Binder design against a Sphingomonas DUF6916 domain

The surface that the binder covered on this target, a DUF6916 domain-containing protein from an unclassified Sphingomonas, was a stretch of β-strands and their neighbouring loops. The binder was a 91-residue helical minibinder. All structures and outcomes here were computed, and none was measured.

Target sequence: MLDRMLTYEEFEPHVGTDFTVVHAGDTPIILNLLEATALKKFGGEDSRAPFGLLFQSSYQDVIPQQLFTLQHDAMGKLGIFLVPTAQNATGTQYYATFN

Starting binder: GGGEVVSDAELDRVADRLIEVLKGYIKFPFFKKYAKAYIERQAEEIGLENAIKFFLYAIYVMKLKGKKSDDEIEKMVEKEAKKILEEVKSQ

Folding the sequences together gives this model.
């Protein structure tokens, strides 16, 4: 569960910027927000407009899906449940969905 | 409203089918546990069918946006969700 109701419109201006994982031990883990994507709604008349976030890490180790606490210069501290979905030469990619 | 409570056995079968359908896109070993938990929570809010559809849709959009049209993705979602539901409900 997120700390507050987050929206596509809050994240979209920050595509391309870095989020830092809080409490990741001694090695900082940086997640770059590669994409924010509006998604179609499937039920839930009063629910938030759904969206997805794709993050690129610089860290090759795969961190299992969990609620990450992230820090961002403009958005402050956020709790986002992230799932590893791919790896490339840069690192592991993570995805979040909100509906 | 339109939620439903889904048995653990049925959730396990749905999660297995989702992993099979998505194996060309997601290969991580923890993905079944995530899929099972996600469907359980979402089915309580929007029903099993819509939970499956949204799960597939979110993954397909993430992997195929720019490669397939919105209409193509929606058709893939409807096709695969129908197959999953038929197999799970046939038990």
């Amino acid at each position: 569960m997120l700390d507050r109701m987050l929206t596509y419109e809050e994240f979209e201006p920050h595509v391309g910027t870095d989020f830092t994982v809080v409490h990741a031990g001694d090695t900082p883990i940086i997640l770059n927000l590669l994409e924010a994507t509006a998604l179609k709604k499937f039920g839930g008349e009063d629910s938030r407009a759904p969206f997805g976030l794709l993050f690129q890490s610089s860290y090759q180790d795969v961190i299992p899906q969990q609620l990450f606490t992230l820090q961002h210069d403009a958005m402050g501290k956020l709790g986002i449940f992230l799932v590893p979905t791919a790896q490339n030469a840069t690192g592991t990619q993570y995805y979040a969905t909100f509906n | 409203g339109g939620g439903e409570v889904v048995s653990d056995a049925e959730l396990d079968r749905v999660a297995d089918r989702l992993i099979e359908v998505l194996k060309g896109y997601i290969k991580f070993p923890f993905f079944k546990k995530y899929a099972k938990a996600y469907i359980e929570r979402q089915a309580e809010e929007i029903g099993l069918e819509n939970a499956i559809k949204f799960f597939l849709y979110a993954i397909y959009v993430m992997k195929l946006k720019g490669k397939k049209s919105d209409d193509e993705i929606e058709k893939m979602v409807e096709k695969e969700a129908k197959k999953i539901l038929e197999e799970v409900k046939s038990q």

The binder's second helix and the loop before it lay along target Phe81 to Gln87, while its third helix reached target Leu39, Lys40 and Phe42. Each candidate was made from the best design so far and compared with it. All mutations were in the binder.

The first candidate combined Phe28→Tyr and Gln42→Asp. Phe28 had rested against target Val62 and Pro84 to Gln87, and Gln42 had hydrogen-bonded to target Asn99. With both introduced, predicted affinity held steady, and neither was kept. Tyr28 retained target Val62, Pro84 and Gln87, and Asp42 still bonded to Asn99, so the replacements probably did much the same jobs.

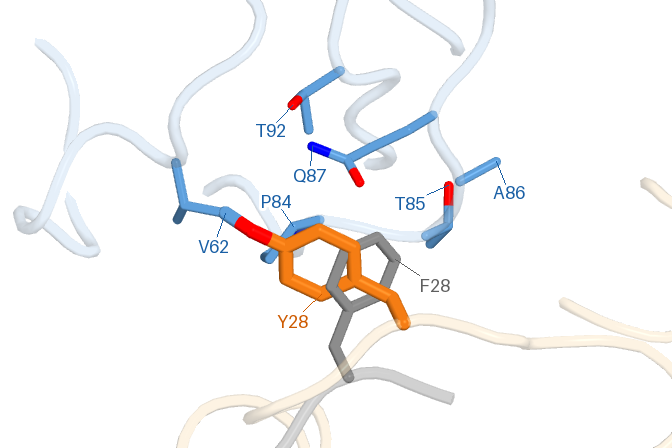
Phe28→Tyr near target Val62, Pro84 and Gln87, with the old side chain gray, the new one orange and target residues blue. These views use one predicted model apiece and draw its polar contacts as dashes; some don't hold up in repeat predictions, and the text doesn't count them.

Phe31→Ile and Val61→Lys came next, at residues that had touched target Val83 and Leu39, respectively. The pair was expected to lower affinity and was dropped. Ile31 found no lasting contact, while Lys61 reached target Thr37 and Leu39. Either the lost ring or a charge beside a leucine could have been responsible.

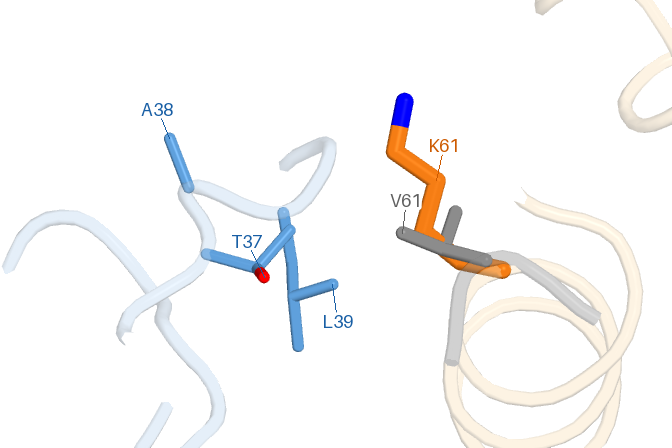
Val61→Lys beside target Thr37 and Leu39.

Phe54→Glu replaced a ring in the third helix that had sat among target Leu39, Phe42, Pro50 and Asn99. Given this mutation, the binder was predicted to bind worse, and it was set aside. Glu54 gained a hydrogen bond to Asn99 but lost Leu39 and Pro50. One polar bond apparently could not repay the cost of placing a carboxylate in a largely nonpolar site.

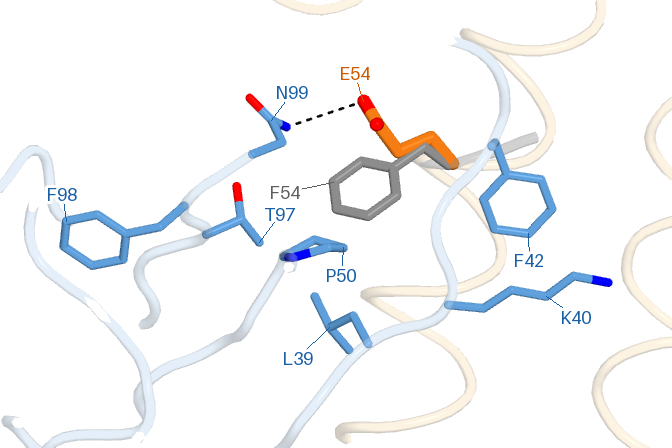
Phe54→Glu among target Leu39, Phe42, Pro50 and Asn99.

Another candidate paired Phe30→Gly with Met62→Leu. Phe30 had touched target Pro64 and Gln65, with a backbone hydrogen bond to the latter, and Met62 had lain against target Leu54, Thr85 and Tyr95. Per the model, the pair probably enhanced recognition, and this became the best design so far. Gly30 made no stable contact, Leu62 kept the methionine's partners, and binder Tyr34 shifted onto target Val62, Gln66 and Pro84. Glycine may have let the loop resettle, or leucine may have filled its site with less flexibility to lose, but neither was tested alone.

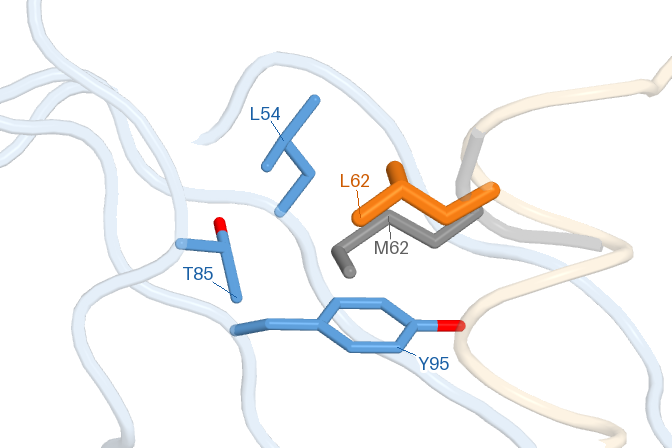
Met62→Leu against target Leu54, Thr85 and Tyr95.

Tyr34→Pro and Phe54→Gln then altered that tyrosine and the ring, which now also touched target Thr97 and Phe98. Together they decreased the computed affinity and were discarded. Pro34 met target Gln66, Val83 and Pro84. Gln54 bonded to the backbone of target Lys40 and Phe42 but gave up Leu39 and Thr97 to Asn99. Lost nonpolar packing and a proline within a helix were both plausible costs.

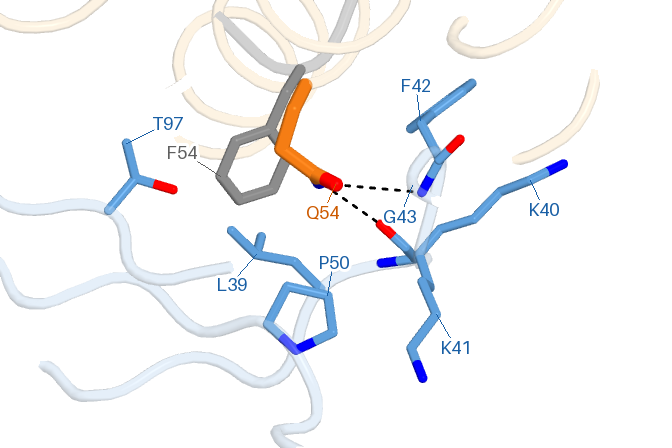
Phe54→Gln near target Lys40, Phe42 and Pro50.

Arg41→Tyr was tried with Tyr57→Leu. Arg41 had leaned on target Phe81, while Tyr57 had covered target Leu39, Lys40 and Phe42 and hydrogen-bonded to the Lys40 backbone. In the model, the pair made the binder far less sticky toward the target and was not retained. Tyr41 stayed on Phe81, Leu57 lost Leu39 and the hydrogen bond, and binder Asn50 and Phe54 came off target Phe42. Loosening around Phe42 may have mattered, though neither mutation could be blamed individually.

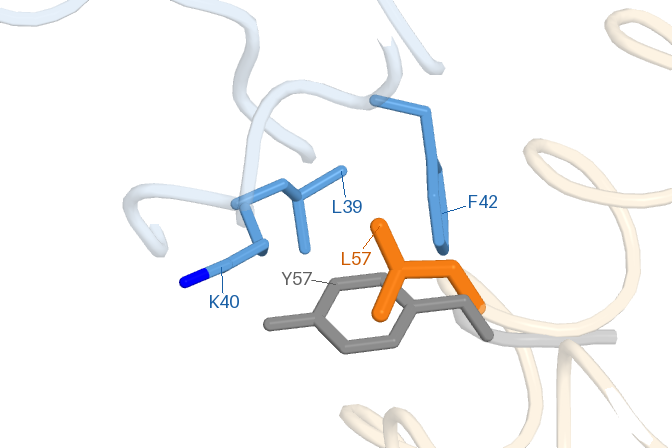
Tyr57→Leu beside target Leu39, Lys40 and Phe42.

Glu74→Lys reversed a charge in the fourth helix that had formed a salt bridge with target Lys40. With it introduced, predicted affinity fell sharply, so the glutamate stayed. Lys74 remained close to Lys40, which suggested that an attraction had turned into a repulsion.

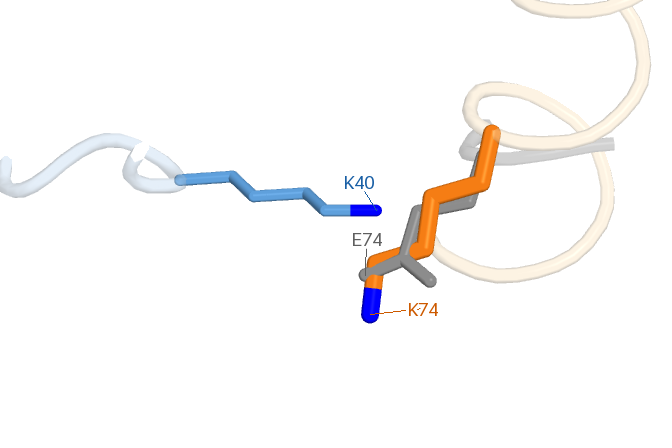
Glu74→Lys facing target Lys40.

Ala58→Gly removed a methyl group that had only grazed target Leu39, Tyr95 and Thr97. It was expected to leave affinity intact and was not adopted. Gly58 made a backbone hydrogen bond to Tyr95, while a salt bridge between binder Lys65 and target Glu35 disappeared. The methyl group seemed to contribute little.

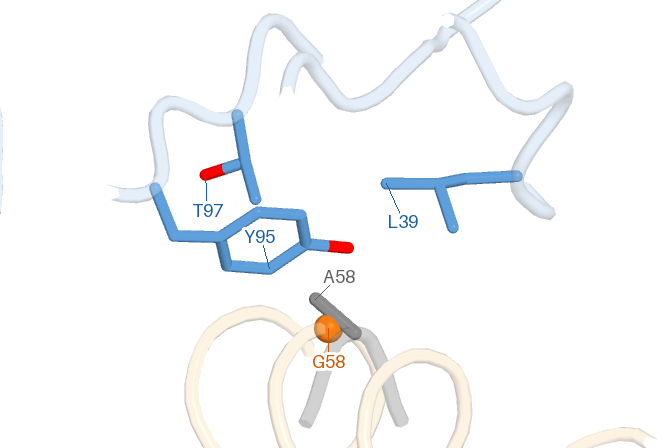
Ala58→Gly near target Leu39, Tyr95 and Thr97.

Pro29→Tyr and Tyr34→Gly followed. Pro29 had no consistent partner, whereas Tyr34 had spanned target Val62, Gln66 and Pro84. Given both, the binder was predicted to bind much worse, and they were rejected. Tyr29 picked up Val62, but Gly34 merely brushed target Gln65, and binder Phe28 and Phe31 lost target Pro84 and Val83, respectively. Removing a large helical side chain probably unsettled the patch, although the loop change may have contributed.

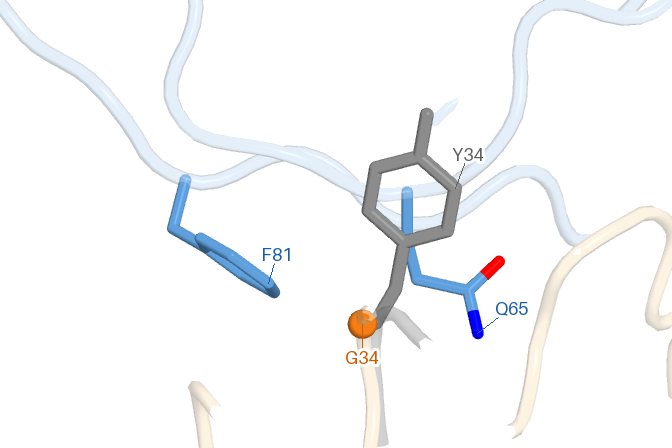
Tyr34→Gly near target Gln65 and Phe81, with the old binder laid onto the new pose.

Tyr38→Phe removed the hydroxyl from a residue that had contacted target Phe81 and Val83 and hydrogen-bonded to target Thr97. Per the model, this probably impaired recognition, and the tyrosine was retained. Phe38 hardly reached Thr97 and lost its other partners, while the neighbouring binder rings rearranged. The hydroxyl likely helped hold the second helix in position.

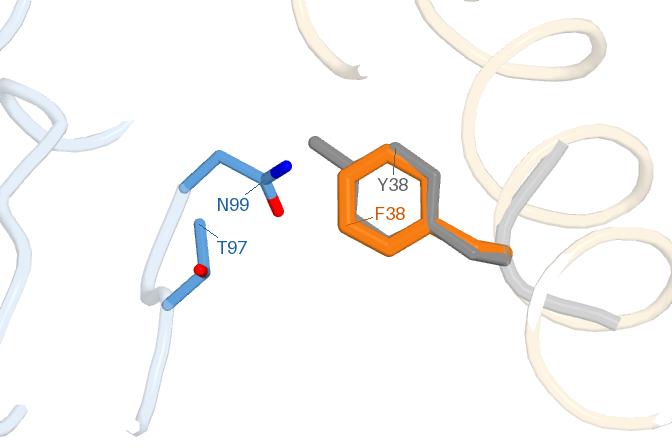
Tyr38→Phe near target Thr97 and Asn99, with the old binder laid onto the new pose.

Phe31→Ser and Phe54→Tyr changed the ring on target Val83 and the ring between target Leu39, Phe42 and Pro50. The combination greatly decreased computed affinity and was abandoned. The binder could not be placed reliably, so contacts offered no explanation, and the effect of Tyr54 alone remained unknown.

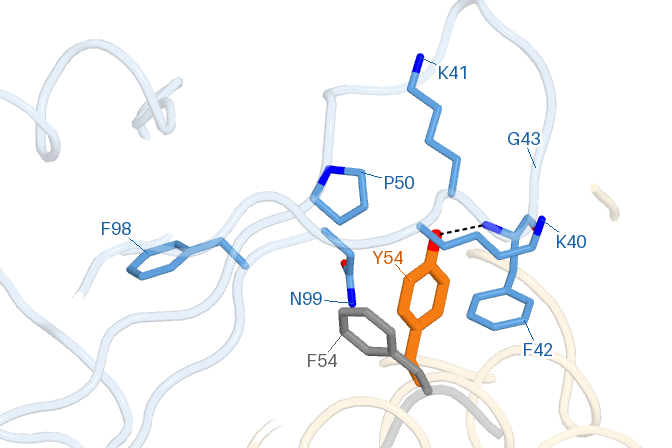
Phe54→Tyr with target Phe42, Pro50, Phe98 and Asn99.

Tyr57→Asp, made alone, replaced the ring that had covered target Leu39, Lys40 and Phe42. In the model, it left the binder about as sticky as before and was not carried forward. Asp57 touched only Phe42. The tyrosine thus appeared replaceable despite its contacts. A negative charge in the vicinity of Lys40 might have compensated, but no new salt bridge appeared.

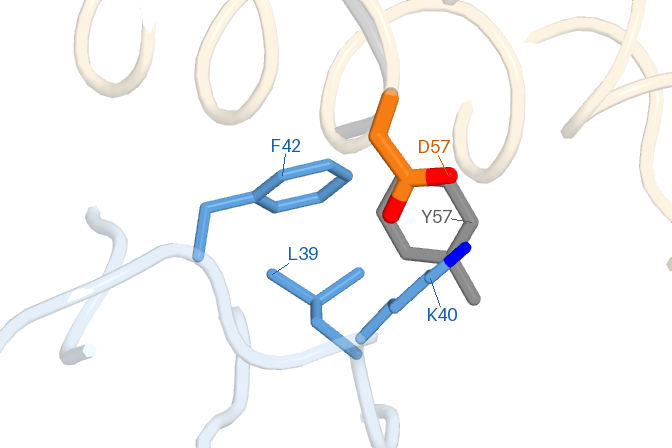
Tyr57→Asp beside target Leu39, Lys40 and Phe42.

Phe31→Gln and Phe54→Leu revisited the rings on target Val83 and in the site by target Leu39. With these introduced, predicted affinity fell steeply, and both were dropped. Gln31 had no settled partner, Leu54 reached only target Phe42 and Pro50, and binder Tyr34 left its patch. Leucine may have been too small to span the site, though the loss of Phe31 confounded that reading.

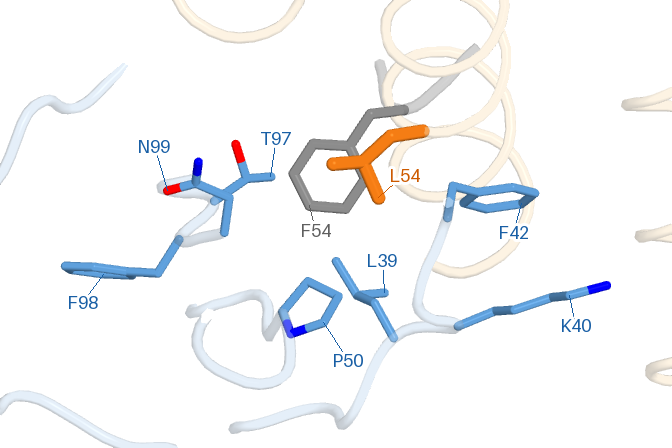
Phe54→Leu among target Leu39, Phe42, Pro50 and Phe98.

Lys63→Ala shortened a side chain that had just skimmed target Thr85 and Ala86. It was expected to preserve affinity, and the best design so far stood. Ala63 made no regular contact, consistent with a peripheral position.

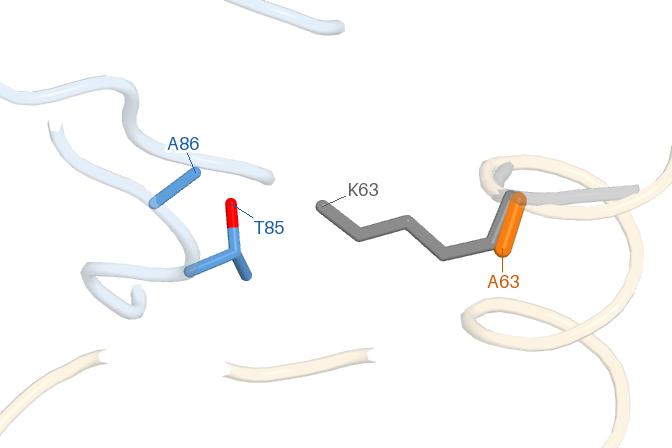
Lys63→Ala near target Thr85 and Ala86.

Lys65→Arg changed the loop residue that had paired with target Glu35. Given arginine, the binder would likely have bound no differently, and the lysine stayed. Arg65 formed the same salt bridge, so either positive side chain seemed adequate.

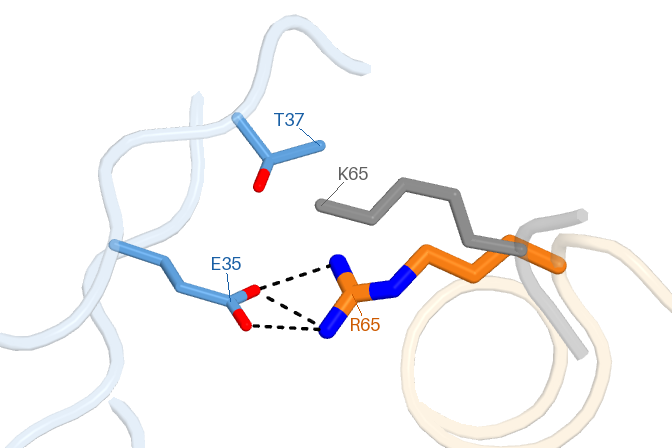
Lys65→Arg beside target Glu35 and Thr37.

Ile46→Gln was combined with Tyr57→Val. Ile46 had lightly touched target Phe42 to Gly44 and Asn99, and Tyr57 had lain over target Leu39, Lys40 and Phe42. Per the model, the pair probably impaired recognition severely, and it was discarded. Gln46 bonded to Asn99, Val57 kept only Phe42, and the salt bridge from binder Glu74 to Lys40 broke. Since aspartate had been tolerated at position 57, losing the ring was an insufficient explanation. The broken bridge, the loss of Ile46 or valine's poor fit in a helix could each have contributed.

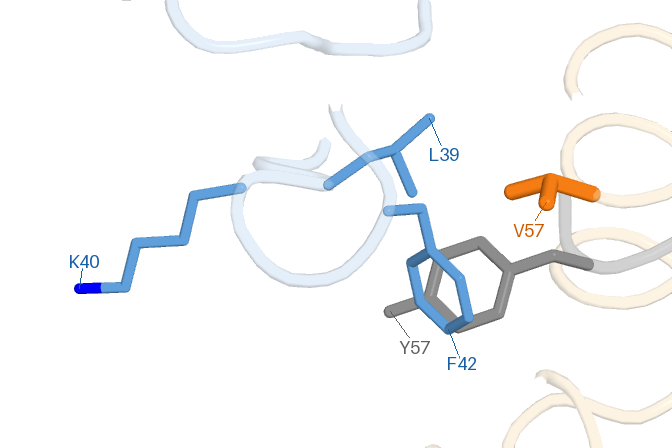
Tyr57→Val beside target Leu39, Lys40 and Phe42.

Ile46→Phe and Asn50→Arg enlarged two residues by the same target loop, where Ile46 had made glancing contacts and Asn50 had rested on Phe42. The pair markedly decreased computed affinity and was not kept. Both new side chains reached target Asn99, and Arg50 traded Phe42 for Gly43. The added bulk may have crowded this edge of the interface.

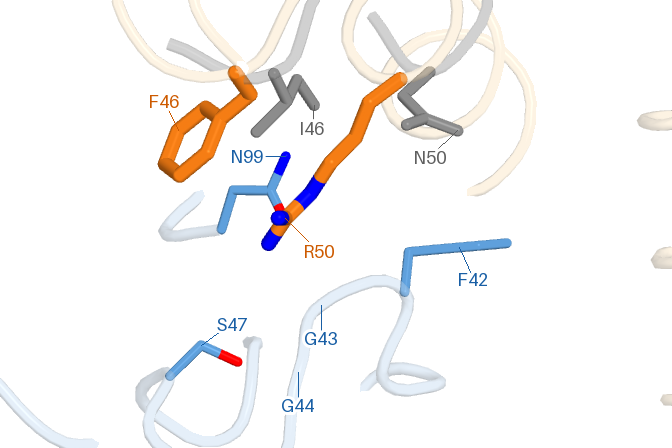
Asn50→Arg and Ile46→Phe near target Phe42, Gly43 and Asn99.

Phe28→Leu replaced the loop ring that had touched target Val62, Pro84 and Gln87. In the model, it made the binder stickier toward the target, and this became the best design so far. Leu28 kept Pro84 and Gln87, and binder Val77 gained contact with target Phe42. A smaller nonpolar side chain may have seated more easily, though the contacts did not clearly explain the gain.

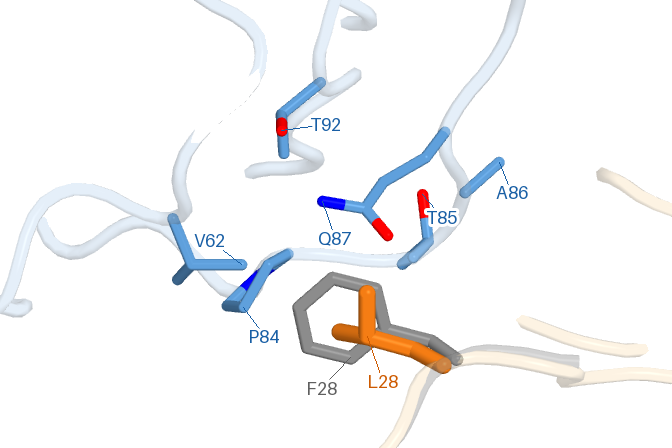
Phe28→Leu near target Val62, Pro84 and Gln87.

The best design overall carried Phe28→Leu, Phe30→Gly and Met62→Leu. It was predicted to bind far better than the starting binder, with a confidently modelled interface.

Final binder: GGGEVVSDAELDRVADRLIEVLKGYIKLPGFKKYAKAYIERQAEEIGLENAIKFFLYAIYVLKLKGKKSDDEIEKMVEKEAKKILEEVKSQ

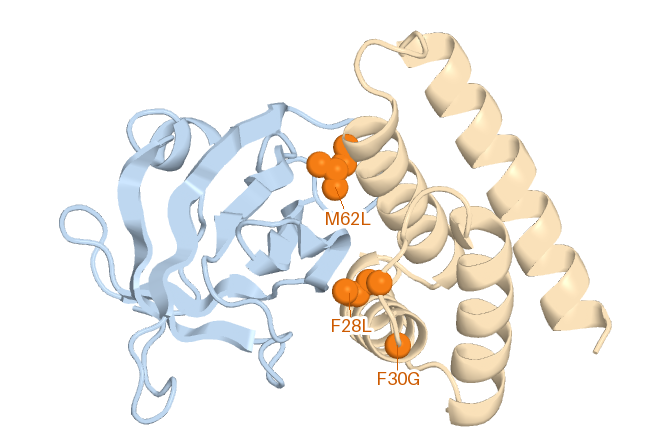
The final complex, with the target pale blue, the binder pale orange and side chains that differ from the start as orange spheres.

For this target, the predictions favored phenylalanine at binder position 54, spanning target Leu39, Phe42 and Pro50, tyrosine at 38, bonding to target Thr97, and a negative charge at 74, opposite target Lys40. Single mutations supported each of these, as well as leucine at 28 against target Pro84. Evidence from paired mutations also favored keeping the rings of binder Phe31 and Tyr34 over target Val83 and Pro84, keeping Ile46, Asn50 and Val61, and using Gly30 together with Leu62. Binder positions 58, 63 and 65 tolerated the changes tried, and 57 accepted aspartate, although both candidates with an aliphatic residue there fared badly. The predictions argued against a positive charge facing target Lys40, added bulk beside target Gly43, and trading nonpolar packing at binder position 54 for hydrogen bonds.